Shaping a minibinder against HisH

The target is bacterial HisH, the glutamine-hydrolysing subunit of imidazole glycerol phosphate synthase. The binding site spans a partly hydrophobic helical surface, a neighbouring loop and a group of aromatic residues on strands.

Target sequence: MRTSVAIIDVGINNLLSVTSAFEFCGAKVSLVKNENDLLQAERLVLPGVGAFKDGMKKLEGEQLISGIKKISEEGKPLLGICLGMQMLFDSSLEFGLSPGLGLIPGKVVPIPPKDKSENNIRIPHIGWSSLYPCGDAGMWEETVFKKVKVGSFVYFVHSFMAVPEQGKHILAETQYCGHRIVAAVKKDNIFGCQFHPEKSGEVGLSIIDAFLQET

Starting binder, 94 residues: MSEAVRRRREELREILKEVSKELRRELNTIVSIRIEPRPGGRFLITIEVKFNNPKGSAEEAMELIEEYLKRHLDAPFVVFADEDGVINVMVRAR

Structure prediction before any mutation:
Amino acid sequence: MRTSVAIIDVGINNLLSVTSAFEFCGAKVSLVKNENDLLQAERLVLPGVGAFKDGMKKLEGEQLISGIKKISEEGKPLLGICLGMQMLFDSSLEFGLSPGLGLIPGKVVPIPPKDKSENNIRIPHIGWSSLYPCGDAGMWEETVFKKVKVGSFVYFVHSFMAVPEQGKHILAETQYCGHRIVAAVKKDNIFGCQFHPEKSGEVGLSIIDAFLQET
Amino acid sequence: MSEAVRRRREELREILKEVSKELRRELNTIVSIRIEPRPGGRFLITIEVKFNNPKGSAEEAMELIEEYLKRHLDAPFVVFADEDGVINVMVRAR
């Protein structure tokens, strides 16, 4: 018996990597482009790359925003990846104020461009960075991080970062040039990761596998 | 190594030969491939790609590999680059 997952497909990005990773973990993947198919999902993945405003426009243009919120309110697992995680928040400051899905209180802001010594840092944050819990490591035990070892490396590529309003929603953090970066979030059945689990080797696959086991 | 694993490894080698030809044709690259059996009925494929001109990239190589494998491989797979830029492919034996 294969666990099914619906992956939202509203624009041009490379969904092959995400689809392949979920299939590798044993999922039956369907790509959804409309509200009717989305509402049939038992698990939903919101991937994305690129500009926050463009992503939100594509979701709105396909009339998917209310469906995403309805699936979330029904308690169905939702995973946002990269831009998809950012869109879970109330708003982004990327090219002016843009409203998000408002599923997790908070905002998306630029990564600060200078380190503590006022030297310019490389933006985007590209590369493998380590994951740490926010607070007690035991918080990972009943989440998509249940098999992740503290300090494990995952792959990041982003210029903006989430700032959750409440620390309790922060599942994992990383450091980049002295800046604290929220790497993953959780609010009830809603999960998000700033990194790309589909490109993060065994660690990323363990996160995908755990997401497929969420009820 | 069992006969089934050795046979599957040779099947993967033939597919990856064609991937190498595609990479060389499209990206003007030199390709080195290693195939290692892994626990759980999996294979780890390490693909080292060296570009002869500065316009080639690991991202372009990964896209070609993913597209080719999607069309020709009857098993689930995942493609990623490690921190050294070496392309890794994990494949389930089927």

The target's helices contribute L16, S17, S20, A21, E23, F24, E202 and L205, its loop E198, K199 and G201, and its strands W128, F153 and Y155. The binder faces them mainly with its second helix and its third and fourth strands. All structures and binding effects here are computed, not measured, and may be mistaken. Each step makes two changes to the working design, meaning the best binder so far.

Q: True or false: compared with the starting binder, F80D with M90W alters binding very little.

A: False; predicted binding deteriorates sharply, and both changes are dropped. On the binder's third strand, F80 lies against target K199 and G201. Aspartate still touches K199 and hydrogen-bonds to the G201 backbone, but offers no broad nonpolar face. On the fourth strand, W90 keeps methionine's contacts with target F24, E202 and L205, while binder K70 loses its salt bridge to target E23. Either the missing ring or the added bulk could be responsible.

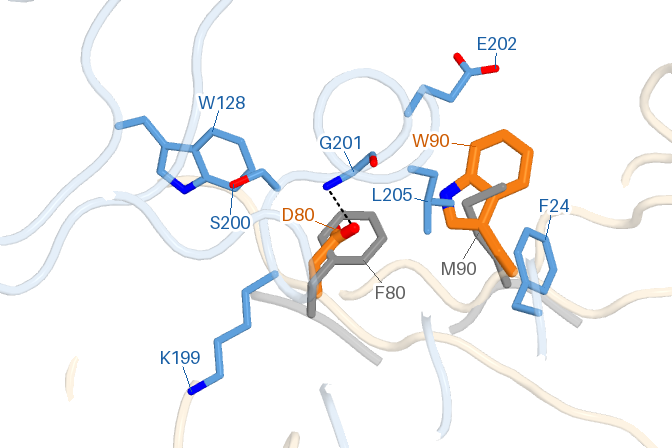
F80D and M90W near target F24, K199, G201 and E202, with old side chains gray, new ones orange and target residues blue. Here and below, any dashes link polar atoms that lie close in one sampled model; a bond that most other predictions lack is treated as absent in the text.

Q: Is E66N with M90Q an upgrade?

A: No, it is predicted to be more of a sidegrade, so the working design stands. On the binder's second helix, N66 touches target L16 and hydrogen-bonds to S17, just as glutamate does. Binder Q90 stays against target F24, leaves L205 and hydrogen-bonds to E202. Binder E59 gains a hydrogen bond to target Y155, while binder R42 and P76 slip off target F24, so gains and losses may cancel.

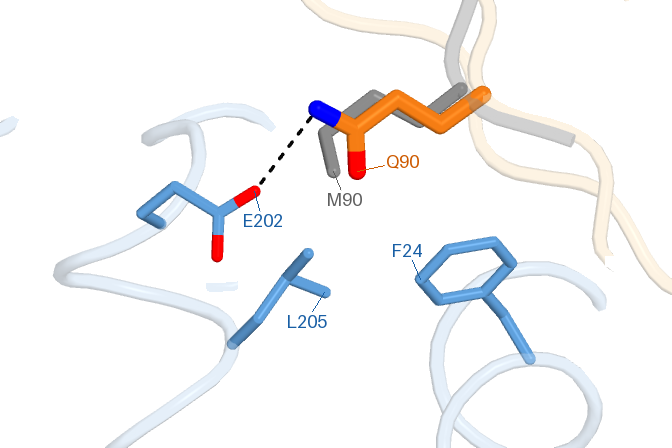
M90Q beside target F24, E202 and L205.

Q: Would F77Y with D82E hurt the binder's grip on the target?

A: Yes, it is expected to weaken binding and is set aside. Both third-strand positions start with only glancing contacts. Tyrosine adds packing and a hydrogen bond with target S20, while binder E82 still only grazes target W128. Losses elsewhere may outweigh the new bond: binder R42, K70 and E83 give up interactions with target F24, E23 and W128, respectively.

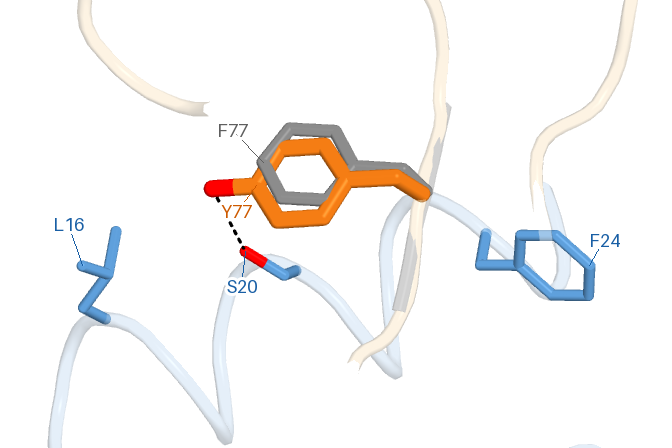
F77Y beside target L16, S20 and F24.

Q: What happens to binding with E66L and R92V?

A: It likely stays put, and the pair is not adopted. Binder L66 keeps the contact with target L16 but cannot hydrogen-bond to S17. On the binder's fourth strand, V92 still rests on target F24 but lacks arginine's hydrogen bond to that residue's backbone. Neither bond seems essential here.

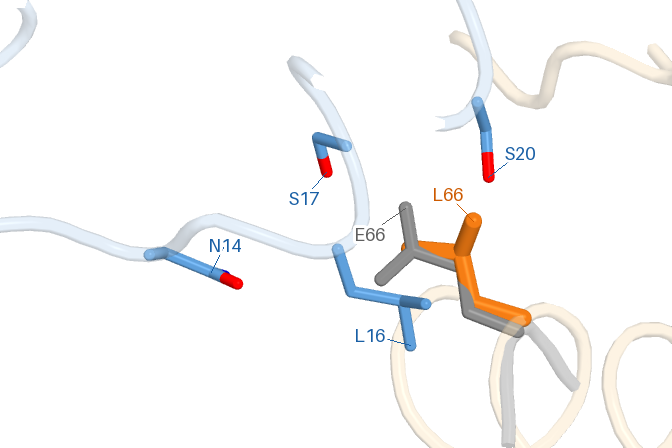
E66L beside target L16, S17 and S20.

Q: True or false: E66Q with F80N makes little difference to binding.

A: False; modelled binding deteriorates, and the pair is discarded. Binder Q66 stays on target L16 and moves its hydrogen bond from S17 to S20. The small, polar N80 touches target K199 but no longer G201, and binder M90 leaves target E202 and L205. With the helix contacts largely preserved, the lost ring is the likelier cause.

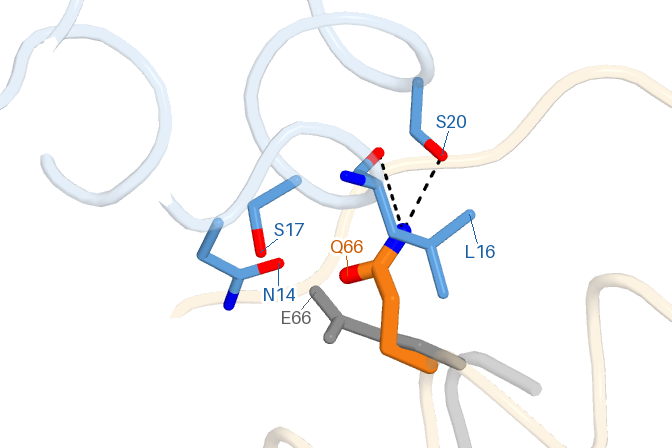
E66Q beside target L16, S17 and S20.

Q: Is E66F with V79Y an upgrade?

A: No, it is a large predicted downgrade and is rejected. Beforehand, binder E66 meets target L16 and S17, and binder V79, on the third strand, just brushes target E198. The variant cannot be placed reliably on the target, so crowding by the two new rings is only a guess.

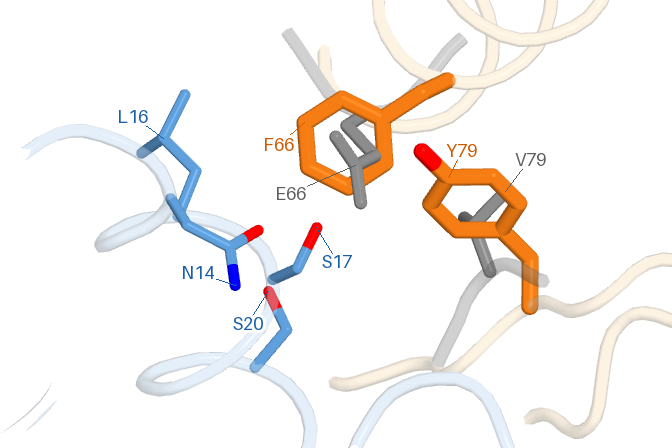
E66F and V79Y, with target L16, S17 and S20.

Q: Would F80K with R92W loosen the binder's hold?

A: Yes, it is expected to weaken binding greatly, so neither change stays. A flexible, charged chain replaces the ring on target K199 and G201, and a bulky ring replaces the arginine at target F24. Repulsion between binder K80 and target K199 is plausible, but the modelled complex is too uncertain to show it.

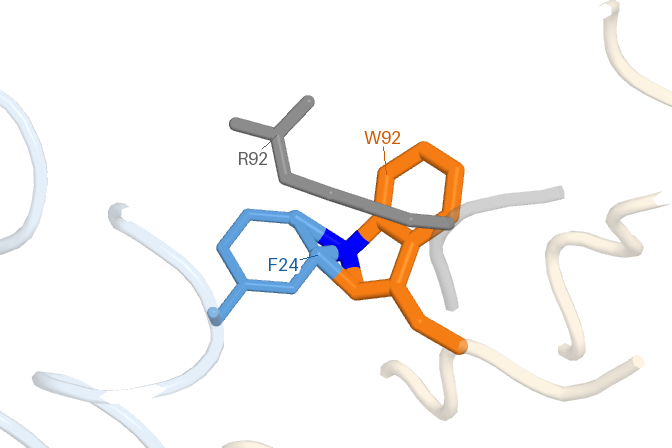
R92W beside target F24.

Q: What happens to binding with K70G and P76R?

A: It likely goes down, and the working design is unchanged. Glycine removes binder K70's packing on target L16 and its salt bridge to E23, and may also destabilize the second helix. In a binder loop, R76 keeps proline's contacts with target E23 and F24 and forms its own bridge to E23, but brings positive charge close to target R2. Either change could carry the cost.

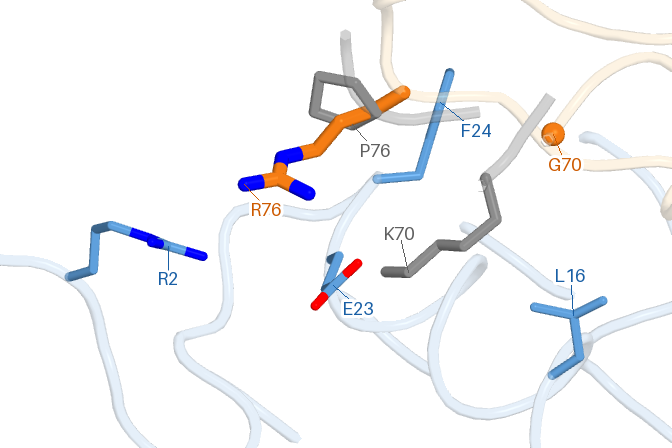
K70G and P76R near target R2, L16, E23 and F24.

Q: True or false: E66D with F80A leaves binding much as it is.

A: False; computed binding deteriorates severely, and both are dropped. Aspartate shortens the side chain that reaches target S17, and alanine removes the ring covering target K199 and G201. No dependable binding arrangement emerges, so lost reach and packing remain an inference.

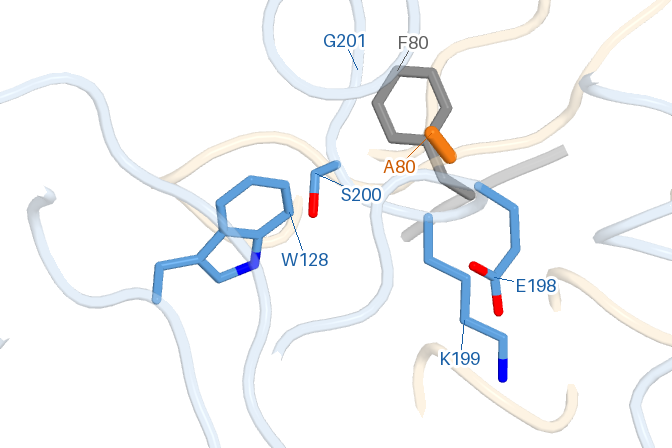
F80A near target W128, K199 and G201.

Q: Is E66I with F77Y an upgrade?

A: No, the prediction is a steep downgrade, and it is not kept. Binder I66 touches target L16 without bonding to S17, binder Y77 settles against target S20, and binder M90 leaves target L205. These contacts hardly explain so large a fall, since the E66L variant tolerates similar losses. Isoleucine suits helices less well than leucine, and F77Y has now appeared in two setbacks, so both are suspects.

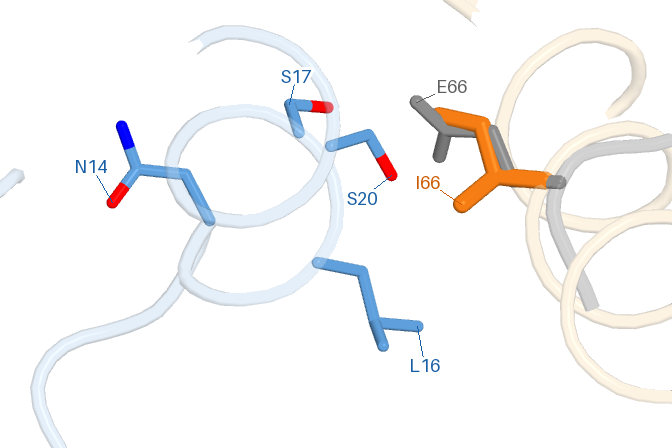
E66I beside target L16, S17 and S20.

Q: Would K70M with A81P hurt the binder's grip?

A: No, predicted binding holds steady, though without a gain the working design stays. Binder M70 keeps the packing on target L16 without the bridge to E23, suggesting that the charge is dispensable. On the binder's third strand, A81 only skims target W128, whereas proline meets target Y155 and K199. That may offset the packing that binder R42 and M90 lose.

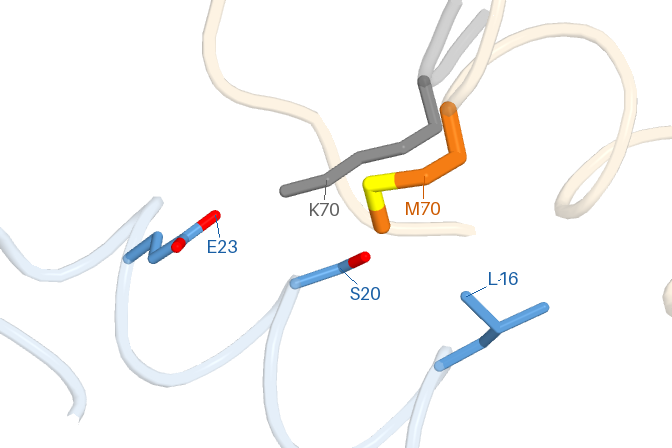
K70M beside target L16, S20 and E23.

Q: What happens to binding with I45A and M90L?

A: It likely goes up, and this variant becomes the working design. Binder position 45, on the second strand, has no lasting target contact before or after. Binder L90 sits on target F24 alone, where methionine also reaches E202 and L205, so added contacts at these positions do not explain the gain. The less flexible leucine may fit that ring better, or alanine may let the binder's sheet settle differently.

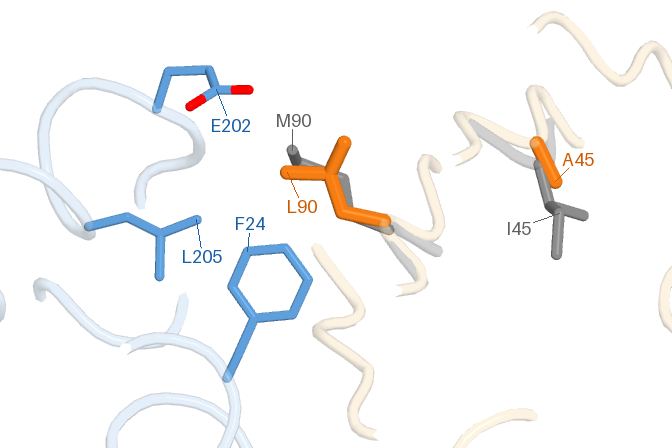
I45A and M90L, with target F24, E202 and L205.

Q: True or false: against this new working design, F80H with A81W has little effect on binding.

A: False; binding is predicted to deteriorate, and the pair is dropped. Binder F80 now reaches target W128 as well as K199 and G201, and the smaller, more polar histidine loses W128. Binder position 81 hydrogen-bonds to target W128 through its backbone either way, so tryptophan adds no evident contact there. Reduced coverage at position 80 may explain the decline.

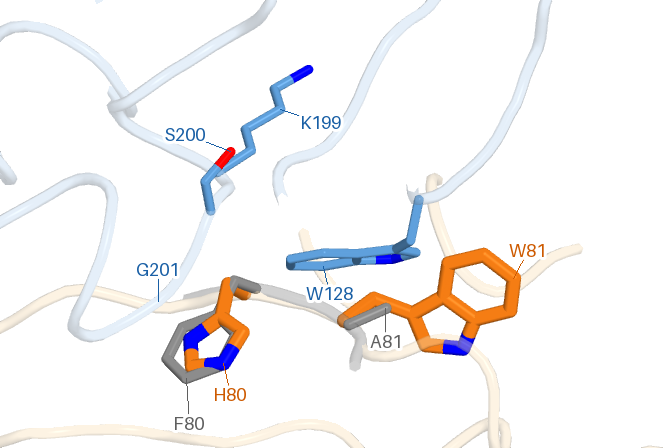
F80H and A81W near target W128, K199 and G201.

Q: Is F80W with E83R an upgrade?

A: Yes, a predicted upgrade, and both changes join the working design. Binder W80 spreads a larger ring system over the same target residues, W128, K199 and G201. In the following binder loop, E83 touches only target W128, while arginine also reaches F153. Its long chain and flat, positive tip suit aromatic neighbours, so either change, or both, may help.

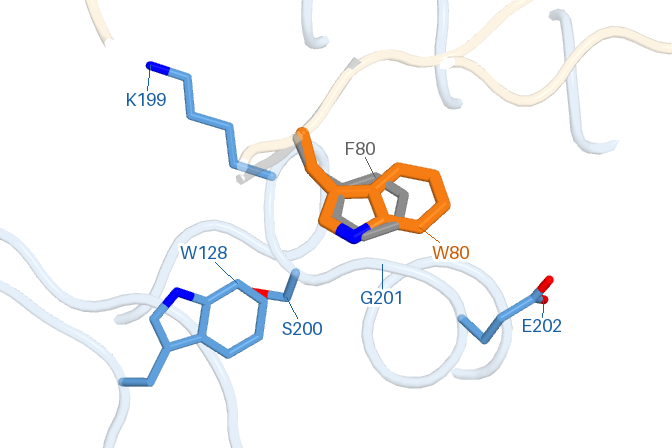
F80W near target W128, K199 and G201.

Q: Would W80A with D82V weaken the binder's hold?

A: Yes, modelled binding falls a long way, so the working design keeps W80 and D82. Binder A80 loses target W128 and scarcely reaches K199 or G201, while binder position 82 remains marginal to the interface. New hydrogen bonds from binder E59 to target Y155, and between the backbones of binder A81 and target K199, apparently cannot replace the aromatic packing.

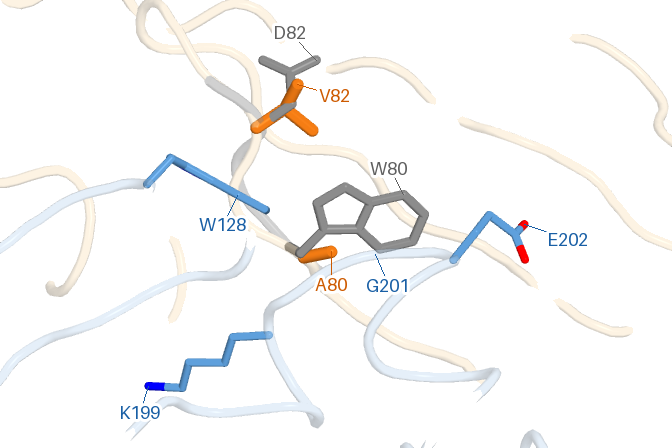
W80A and D82V near target W128, K199 and G201.

Q: What happens to binding with N28G and K55D?

A: It likely goes up, and both changes are carried forward. Binder position 28 lies on the first strand and 55 in a loop, and neither holds a target contact in either form. Binder E66 gains packing against target S17, so an indirect effect on shape or charge is possible, but the contacts leave the cause open.

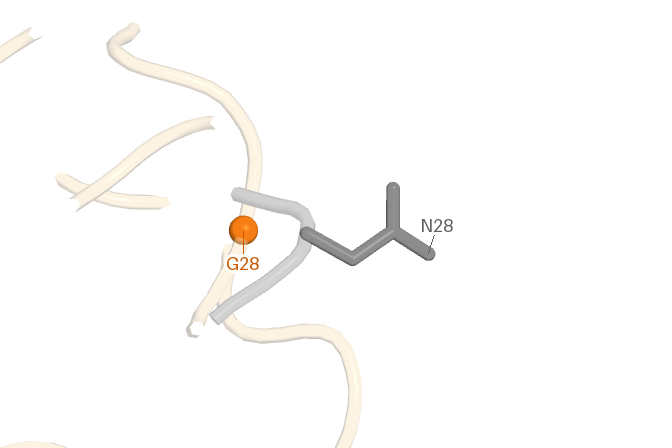
N28G, with the old binder laid onto the new pose and no target residue close enough to draw.

Q: True or false: P76H with R83K shifts binding very little.

A: True, as predicted here, and the working design is retained. In the binder's loops, H76 adds target E23 to proline's contact with F24, and K83 meets target W128 and F153 as arginine does. Binder R92 gains a hydrogen bond to the backbone of target E23. Against that, binder R42 loses its salt bridge to target E202 and binder F77 leaves target S20, perhaps evening the balance.

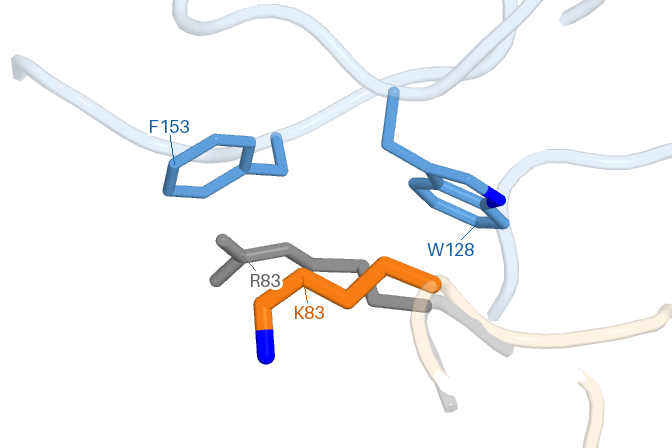
R83K beside target W128 and F153.

The best design overall carries N28G, I45A, K55D, F80W, E83R and M90L. It is predicted to bind far better than the start, with a confidently modelled interface.

Final sequence: MSEAVRRRREELREILKEVSKELRRELGTIVSIRIEPRPGGRFLATIEVKFNNPDGSAEEAMELIEEYLKRHLDAPFVVWADRDGVINVLVRAR

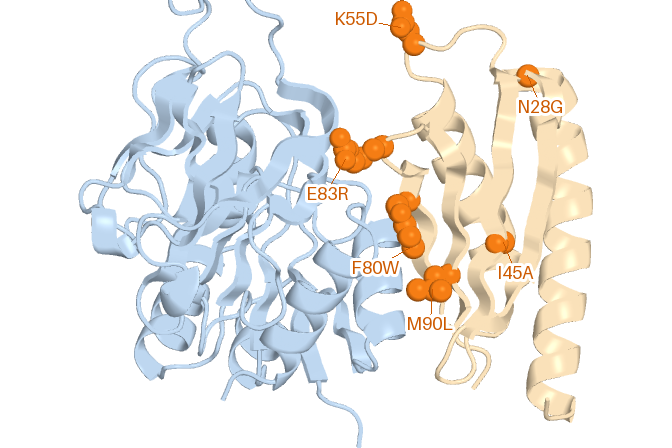
The final complex, with the target pale blue, the binder pale orange and side chains that differ from the start as orange spheres.

The predictions favor, above all, a large aromatic side chain at binder position 80, covering target W128, K199 and G201. Every variant with something smaller or more polar than phenylalanine there fares worse, although no change is tested alone. Nearby, they favor a long, positive side chain at binder position 83 against target W128 and F153, while binder position 81 bonds through its backbone and can stay small.

Around target F24, the favored design uses nonpolar binder residues V78, L90 and P76, supported by R92. Binder positions 66 and 70 rest on target L16 and accept some polar and some nonpolar side chains. Salt bridges join binder R42 to target E202 and binder E59 to target K199, though individual polar contacts often appear exchangeable. The predictions argue against shrinking binder position 80 and, more tentatively, against tyrosine at 77, phenylalanine, isoleucine or aspartate at 66, and glycine at 70 paired with arginine at 76. They favor keeping the target's aromatic residues covered over trading that packing for extra hydrogen bonds.